Q: What are the starting sequences, and how does the binder sit?

A: The target is a DUF2513 domain-containing protein from Gammaproteobacteria: MQRDMDLLREILLKLEGMSQQANSILTFKAGDLGIEGFTDDQVIYHFRLLADEGYIDQGGRPPLSGLMFRQLTWKGHDFADSVRDSEIWRKARGGALAAGGWTLDLIKDLAKGYVRKKLSDTTGIEL

The binder is a nanobody, numbered sequentially along its chain: DVQLVESGGGLVQPGGSLRLSCAYSGSTLRINFVDWYRQAPGKERELVAGIDRIFSDSADSTNYADSVKGRFTISRDSAKNTVYLQMNSLKPEDTAVYYCNAELSGGGSLYDYWGQGTQVTVSS

Here is the predicted structure of the unmutated complex.
Amino acid sequence: MQRDMDLLREILLKLEGMSQQANSILTFKAGDLGIEGFTDDQVIYHFRLLADEGYIDQGGRPPLSGLMFRQLTWKGHDFADSVRDSEIWRKARGGALAAGGWTLDLIKDLAKGYVRKKLSDTTGIEL
Amino acid sequence: DVQLVESGGGLVQPGGSLRLSCAYSGSTLRINFVDWYRQAPGKERELVAGIDRIFSDSADSTNYADSVKGRFTISRDSAKNTVYLQMNSLKPEDTAVYYCNAELSGGGSLYDYWGQGTQVTVSS
């Protein structure tokens, strides 16, 4: 199953928007995320990749079916903050594809670079 | 084959309204976003409004050029595979050819499609 950058971003943005009580663990189905155009298997696969890489704190061992979620980690929040803006996301994703390969770290670094450029252009302060 | 078909253009007096439609069809690929651009004679094509994350049931992620904020509204009907641009309080400077642009993805690649355009003329 091939990784999809838009799905990885969307999962993190959806989880960030979920209401949480401290130390609560949510259990839900892939379909409850409301992400169209992807199969449940794709959503589960990408969610588990994000958890394995330290973006998502699942709160325990993954179930055989469905998803568990406690919180985004610092790494998960940092990525979501970096790519929430649509203009920044499109530029960072385009740059990553043009490089001939991508990682979430590359996309995040490109996104932060575009933010610095935008700030420099707006404020006149060289960054 | 992917097709984007704009409709709803025409001649309107200043202060009037039009609703543009962009119907998209013919693809098994996922649509990521739909944007409206416009191009006036002698000018570069410019972004007017966009809708991101069209594949998600989150509140629509929309953006607007400063020149149209408060007058134009972008929306979608996923059941009809259509994006709308409601244009109110039209001004002569809104006269342009309006283009629908969509990005699709599949197989690790991104694909960019454009409609043929629809003319909007705002004149007394």
């Amino acid at each position: 199953m091939q990784r999809d950058m838009d799905l990885l971003r969307e999962i993190l943005l959806k989880l960030e928007g979920m209401s949480q009580q401290a130390n609560s663990i949510l259990t839900f189905k892939a379909g409850d995320l409301g992400i169209e155009g992807f199969t449940d298997d794709q959503v589960i696969y990408h969610f588990r990749l994000l958890a394995d890489e330290g973006y998502i704190d699942q709160g325990g061992r993954p179930p055989l079916s469905g998803l568990m979620f406690r919180q985004l980690t610092w790494k998960g929040h940092d990525f979501a903050d970096s790519v929430r803006d649509s203009e920044i996301w499109r530029k960072a994703r385009g740059g990553a594809l043009a490089a001939g390969g991508w990682t979430l770290d590359l996309i995040k670094d490109l996104a932060k670079g575009y933010v610095r450029k935008k700030l420099s252009d707006t404020t006149g302060i060289e960054l | 084959d992917v097709q984007l078909v704009e409709s709803g253009g025409g001649l309107v007096q200043p202060g009037g309204s039009l609703r543009l439609s962009c119907a998209y069809s013919g693809s098994t690929l996922r649509i990521n976003f739909v944007d409206w651009y416009r191009q006036a004679p002698g000018k570069e094509r410019e972004l007017v409004a966009g809708i991101d994350r069209i594949f998600s049931d989150s509140a629509d992620s929309t953006n607007y050029a400063d020149s149209v904020k408060g007058r134009f509204t972008i929306s979608r009907d996923s059941a009809k595979n259509t994006v709308y641009l409601q244009m109110n309080s039209l001004k002569p400077e809104d006269t342009a050819v309006y283009y629908c642009n969509a990005e699709l993805s599949g197989g690790g690649s991104l694909y960019d499609y454009w409609g043929q355009g629809t003319q909007v003329t705002v004149s007394s």

All structures and outcomes here are computed, not measured. The binder's CDR2 lies against target E10, K14 and the loop from G34 to F38. CDR1 reaches target D4, D6 and R90, while CDR3 meets target R93 and L97. Each trial alters the baseline, the best design so far.

Q: Do F33->L, F55->Y and E103->R make this a better binder?

A: No, a far worse one, by prediction, with no reliable pose. In the baseline, F33 rests on target R90, F55 nestles among target D6, E10, I35 and F38, and E103 pairs with target R93. Reversing that last charge plausibly brings repulsion, though the substitutions cannot be judged separately.

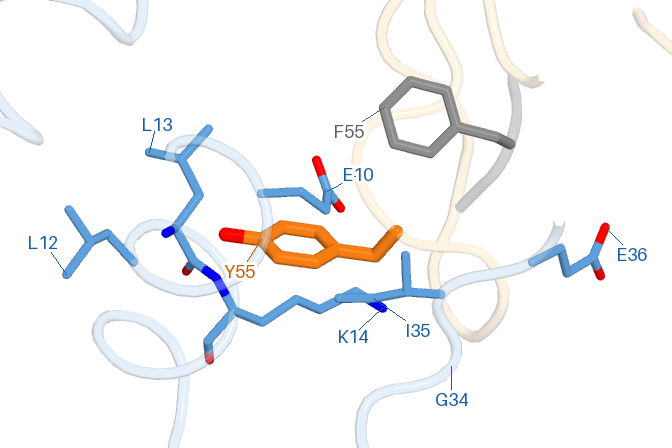
Overlay of F55->Y near target E10, I35 and E36, with the old side chain gray, the new one orange and target residues blue. Here and below, any dashes link polar atoms that lie close in one sampled model; the text counts only contacts that most of the models share.

Q: Would you expect N32->D, S56->K and G108->H to help it engage the target?

A: No, they should greatly hinder engagement, and the binder's placement becomes uncertain. Binder N32 and G108 only graze the target, but S56 hydrogen-bonds to target E10 and K14. A long, positive lysine may be crowded there and repelled by K14.

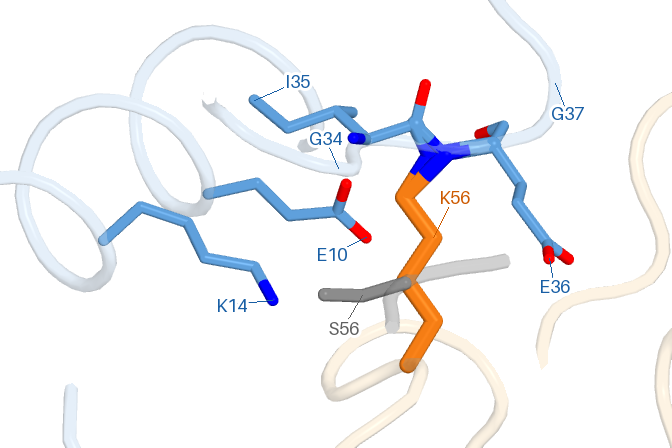
S56->K beside target E10, K14 and I35.

Q: Are D35->Y, F55->L and S58->Y likely to hurt the interaction?

A: Yes, they likely hurt it badly, leaving no dependable pose. The binder gives up the D35 charge that pairs with target R90, the F55 ring against the target loop, and the small S58 side chain that hydrogen-bonds to target K14. Any of these could matter.

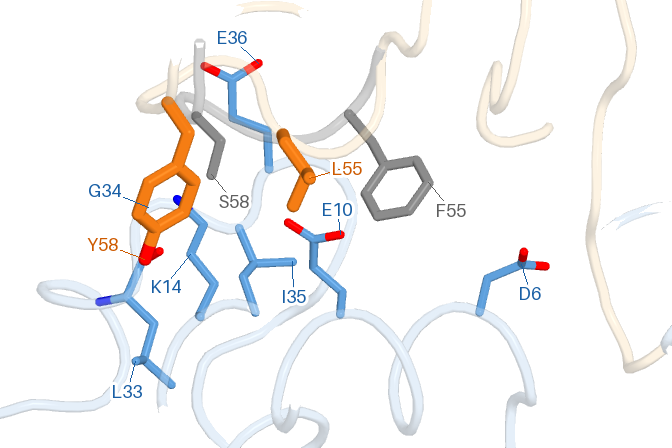
Overlay of F55->L and S58->Y near target E10, K14 and I35.

Q: Do D35->H, D52->G and R53->K improve the binder?

A: No, it is predicted to be much worse, with no settled position. Binder D35 and D52 both form salt bridges with target R90, and D52 also with target R9, so losing both acids is a plausible cause. Lysine keeps the charge that binder R53 offers target E10.

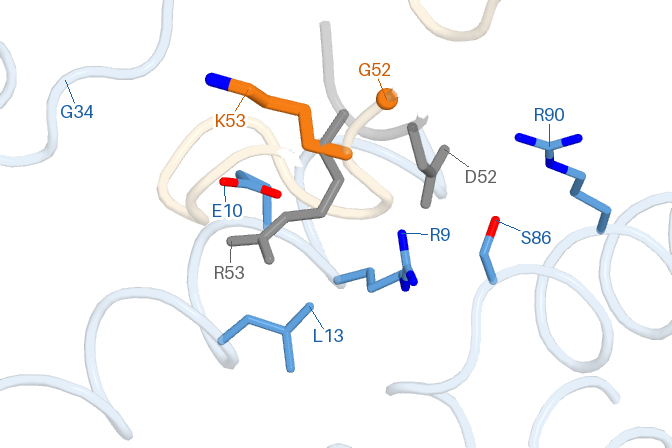
Overlay of R53->K and D52->G near target R9, E10 and R90.

Q: Would you expect F33->I, D52->S and S56->I to help engagement?

A: No, they should hinder it severely, and no trustworthy pose emerges. Serine cannot replace the salt bridges of binder D52. Isoleucine lacks the flat face that F33 lays on target R90, and at binder position 56 it puts a branched hydrocarbon where a hydroxyl meets target E10 and K14.

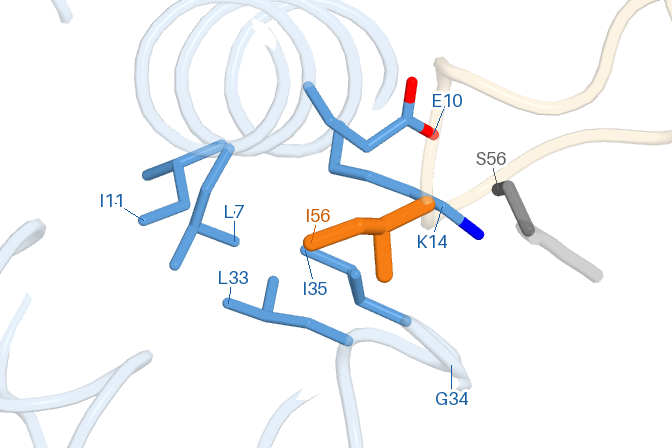
Overlay of S56->I near target E10, K14 and I35.

Q: Are F33->V, E103->K and S105->R likely to harm the interaction?

A: Yes, the predicted harm is large, and the docking is unresolved. Binder S105 has no steady contact to lose. However, the ring against target R90 disappears again, and a positive residue again replaces the partner of target R93, which may make that arginine-rich patch harder to approach.

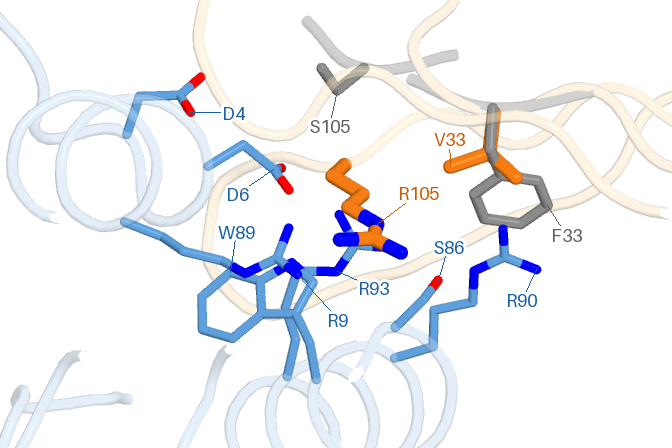
Overlay of S105->R and F33->V near target D6, R90 and R93.

Q: Do N32->F, R53->G and G108->F make a better binder?

A: No, a far worse one in the prediction, without a credible pose. Glycine removes binder R53's salt bridge to target E10 and its packing on target L13, although it also ends an awkward closeness to positive target R9. The phenylalanines add bulk at marginal contacts, where room may be limited.

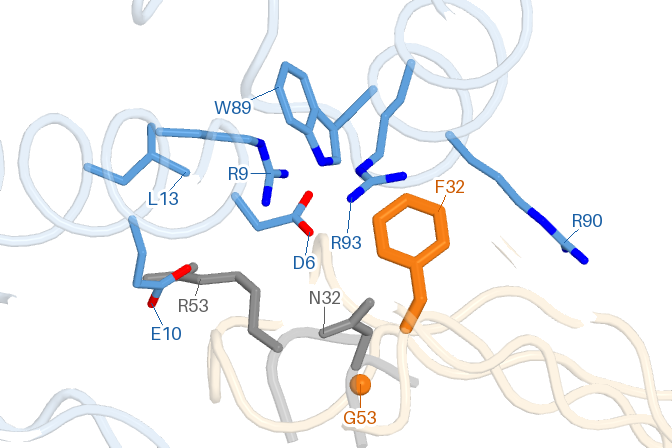
N32->F and R53->G near target R9, E10, L13 and R93.

Q: Would you expect D52->E, F55->Y and D57->L to help it engage?

A: Yes, they should help, and this becomes the baseline. The pose shifts. Binder E52 keeps the salt bridge to target R9 and the hydrogen bond to target S86, but not the bridge to R90. Binder Y55 rests on target E36 and bonds through its backbone to target E10. Binder L57 trades a salt bridge with target K14 and a backbone bond with G34 for nonpolar contact with target L13.

Elsewhere, binder R30 leaves target D4 and D6 for E10 and the E36 backbone, and binder R53 no longer sits close to target R9. Relieving that repulsion may contribute. Since F55->Y also appears in a losing trial, the credit belongs to the combination.

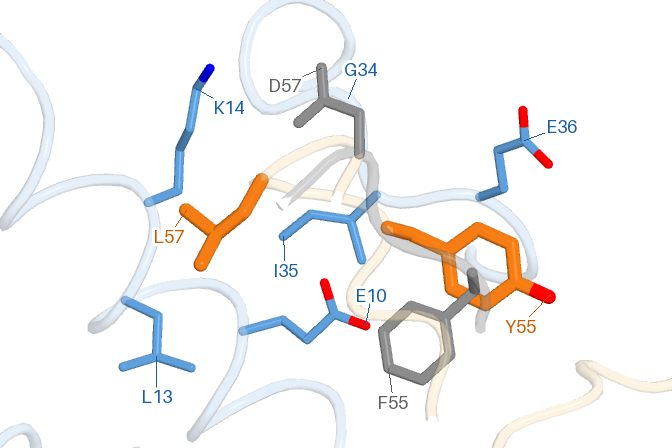
Overlay of F55->Y and D57->L near target E10, L13, K14 and E36.

Q: Are R30->Q, D35->Y and L110->Y likely to hurt the interaction?

A: Yes, they likely hurt it greatly, and the pose becomes unreliable. Neutral replacements cannot maintain the salt bridges from binder R30 to target E10 and from binder D35 to target R90. Tyrosine also puts a larger group where L110 touches target R93 and L97.

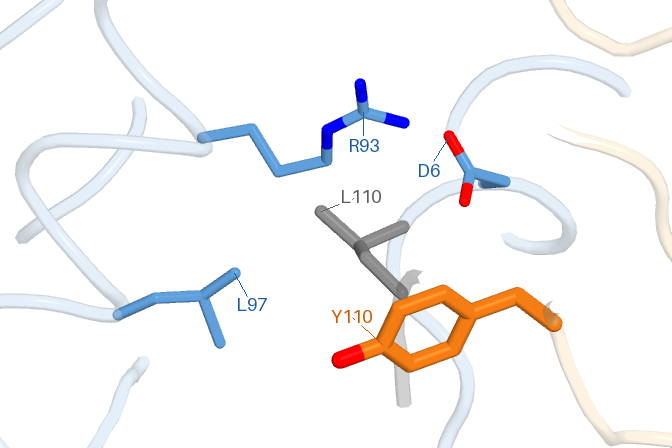
Overlay of L110->Y near target D6, R93 and L97.

Q: Do F33->L, S105->I and G107->T improve the binder?

A: No, it is modelled as much worse, with no clear placement. Binder F33 now lies against target S86 and R90, and leucine may cover them less well. Binder S105 and G107 only brush target D6 and Q2, respectively, so their contacts explain little.

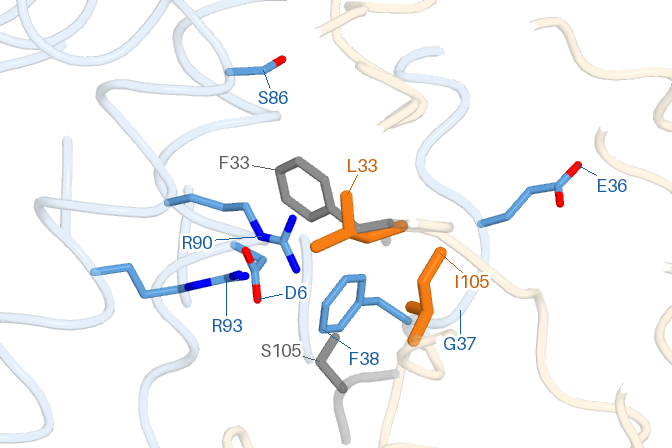
Overlay of F33->L and S105->I near target D6, S86 and R90.

Q: Would you expect F33->Q, L57->Q and L110->Y to aid engagement?

A: No, they should hinder it sharply, and no convincing pose remains. Polar glutamines replace the ring against target S86 and R90 and the leucine against target L13, while the contact with target R93 and L97 is altered again. Every variant lacking binder F33 fares badly, suggesting the ring matters, though it never changes alone.

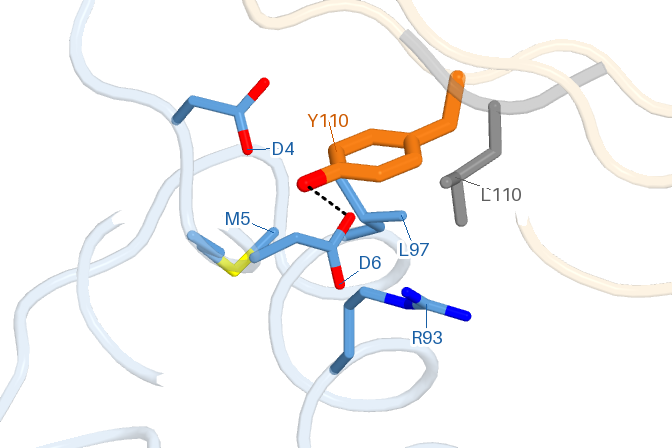
L110->Y near target D6, R93 and L97.

Q: Are S56->A, E103->Y and L110->K likely to hurt the interaction?

A: No, they should actually help, and they carry forward into the baseline. Binder A56 loses the serine's side-chain hydrogen bonding but keeps its backbone bond to target E10 and its fit against E10, K14 and I35. Small size may matter more there than a hydroxyl.

Binder Y103 exchanges the salt bridge to target R93 for packing on R93 and D6, plus a hydrogen bond to D6. Apparently this position can do without a negative charge, though both positive replacements belong to losing trials. Binder K110 makes no lasting contact, whereas leucine touched target R93 and L97. Meanwhile, binder F33 gains target W89 and R93, and binder R30 gains target G37. No single substitution can claim the improvement.

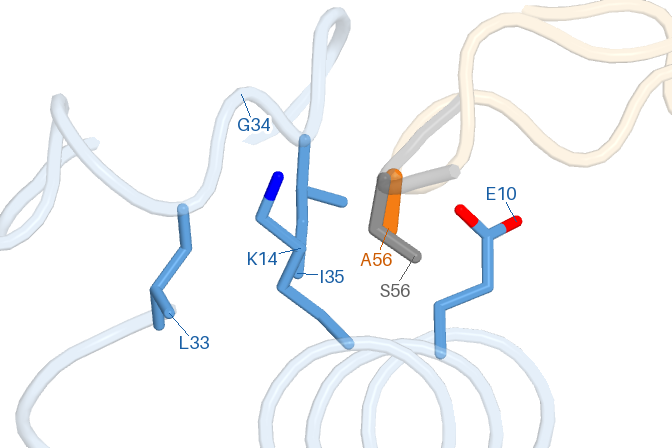
S56->A beside target E10, K14 and I35.

Q: Do I54->N, S105->N and G106->Y make it a better binder?

A: No, the prediction is far worse, with the pose in doubt. In the baseline, I54 leans on target E10, S105 leans on target D6, and the G106 backbone hydrogen-bonds to target D4. Replacing flexible glycine with bulky tyrosine may disturb that close approach, as may either asparagine.

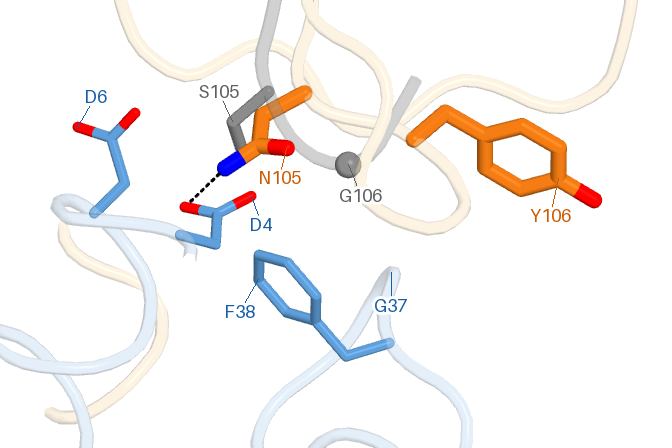
S105->N and G106->Y near target D4, D6 and F38.

Q: Would you expect N32->K, I54->Y and A56->K to help engagement?

A: No, they should hinder it greatly, leaving no well-defined pose. Binder N32 only skims target D6 and E10, but I54 and A56 sit directly against E10, and both grow. Crowding would fit the poor results with lysine and isoleucine at binder position 56.

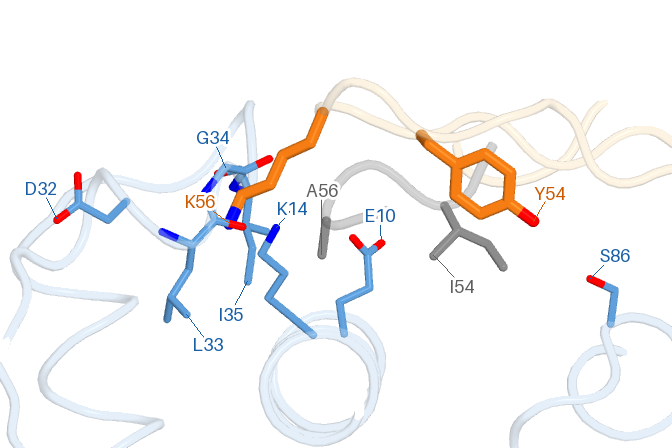
Overlay of A56->K and I54->Y near target E10, K14 and I35.

Q: Are G50->R, Y55->F and G106->P likely to hurt the interaction?

A: Yes, they likely hurt it a great deal. Binder G50 scarcely meets target R90, but arginine presses a like charge against it, and binder L47 and N63 lose their contacts with R90. Proline, which has no backbone NH, loses the bond to target D4 and touches target L97 instead. Binder F55 keeps the tyrosine's contacts, so the other substitutions are likelier causes. New CDR3 contacts with target D6, R90 and R93 do not appear to compensate.

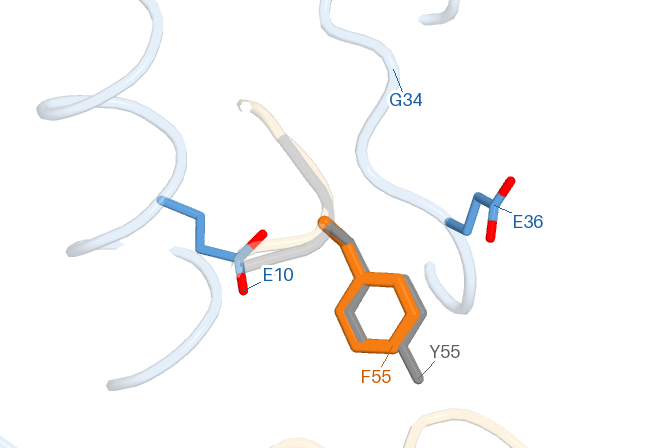
Y55->F beside target E10, G34 and E36.

Q: Which design is best overall?

A: The one carrying D52->E, F55->Y, S56->A, D57->L, E103->Y and L110->K. It is predicted to be far better than the start, with a confidently modelled interface: DVQLVESGGGLVQPGGSLRLSCAYSGSTLRINFVDWYRQAPGKERELVAGIERIYALSADSTNYADSVKGRFTISRDSAKNTVYLQMNSLKPEDTAVYYCNAYLSGGGSKYDYWGQGTQVTVSS

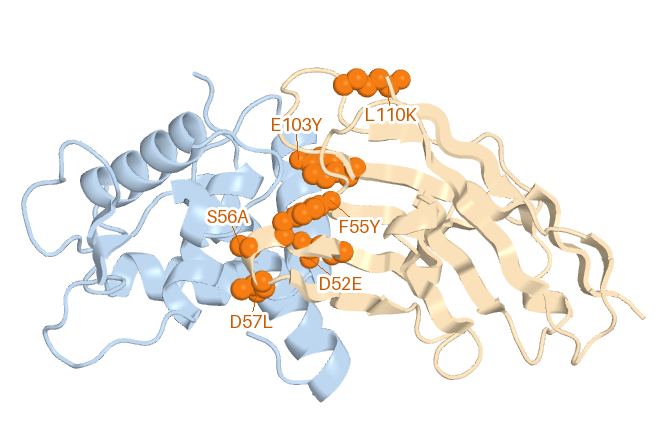
The whole final complex, with the target pale blue, the binder pale orange and side chains that differ from the start as orange spheres.

Q: What does this target want from a binder?

A: Around target S86, W89, R90 and R93, the predictions favor an aromatic ring at binder position 33, with acids at 35 and 52 to pair with target R90 and R9. Binder framework residues L47, S61 and N63 support this patch.

Around target E10 and the neighboring loop, they favor arginine at binder position 30, isoleucine at 54, an aromatic residue at 55 and a small one at 56. In CDR3, they favor tyrosine at 103 spanning target D6 and R93, small residues at 105 and 106 near target D6 and D4, and Y111 against target L97.

They disfavor positive charges at binder positions 50 and 103 facing the target's arginines, bulk at 56, and removal of the ring at 33 or the acids at 35 and 52. Because substitutions always come in groups, each preference is an inference.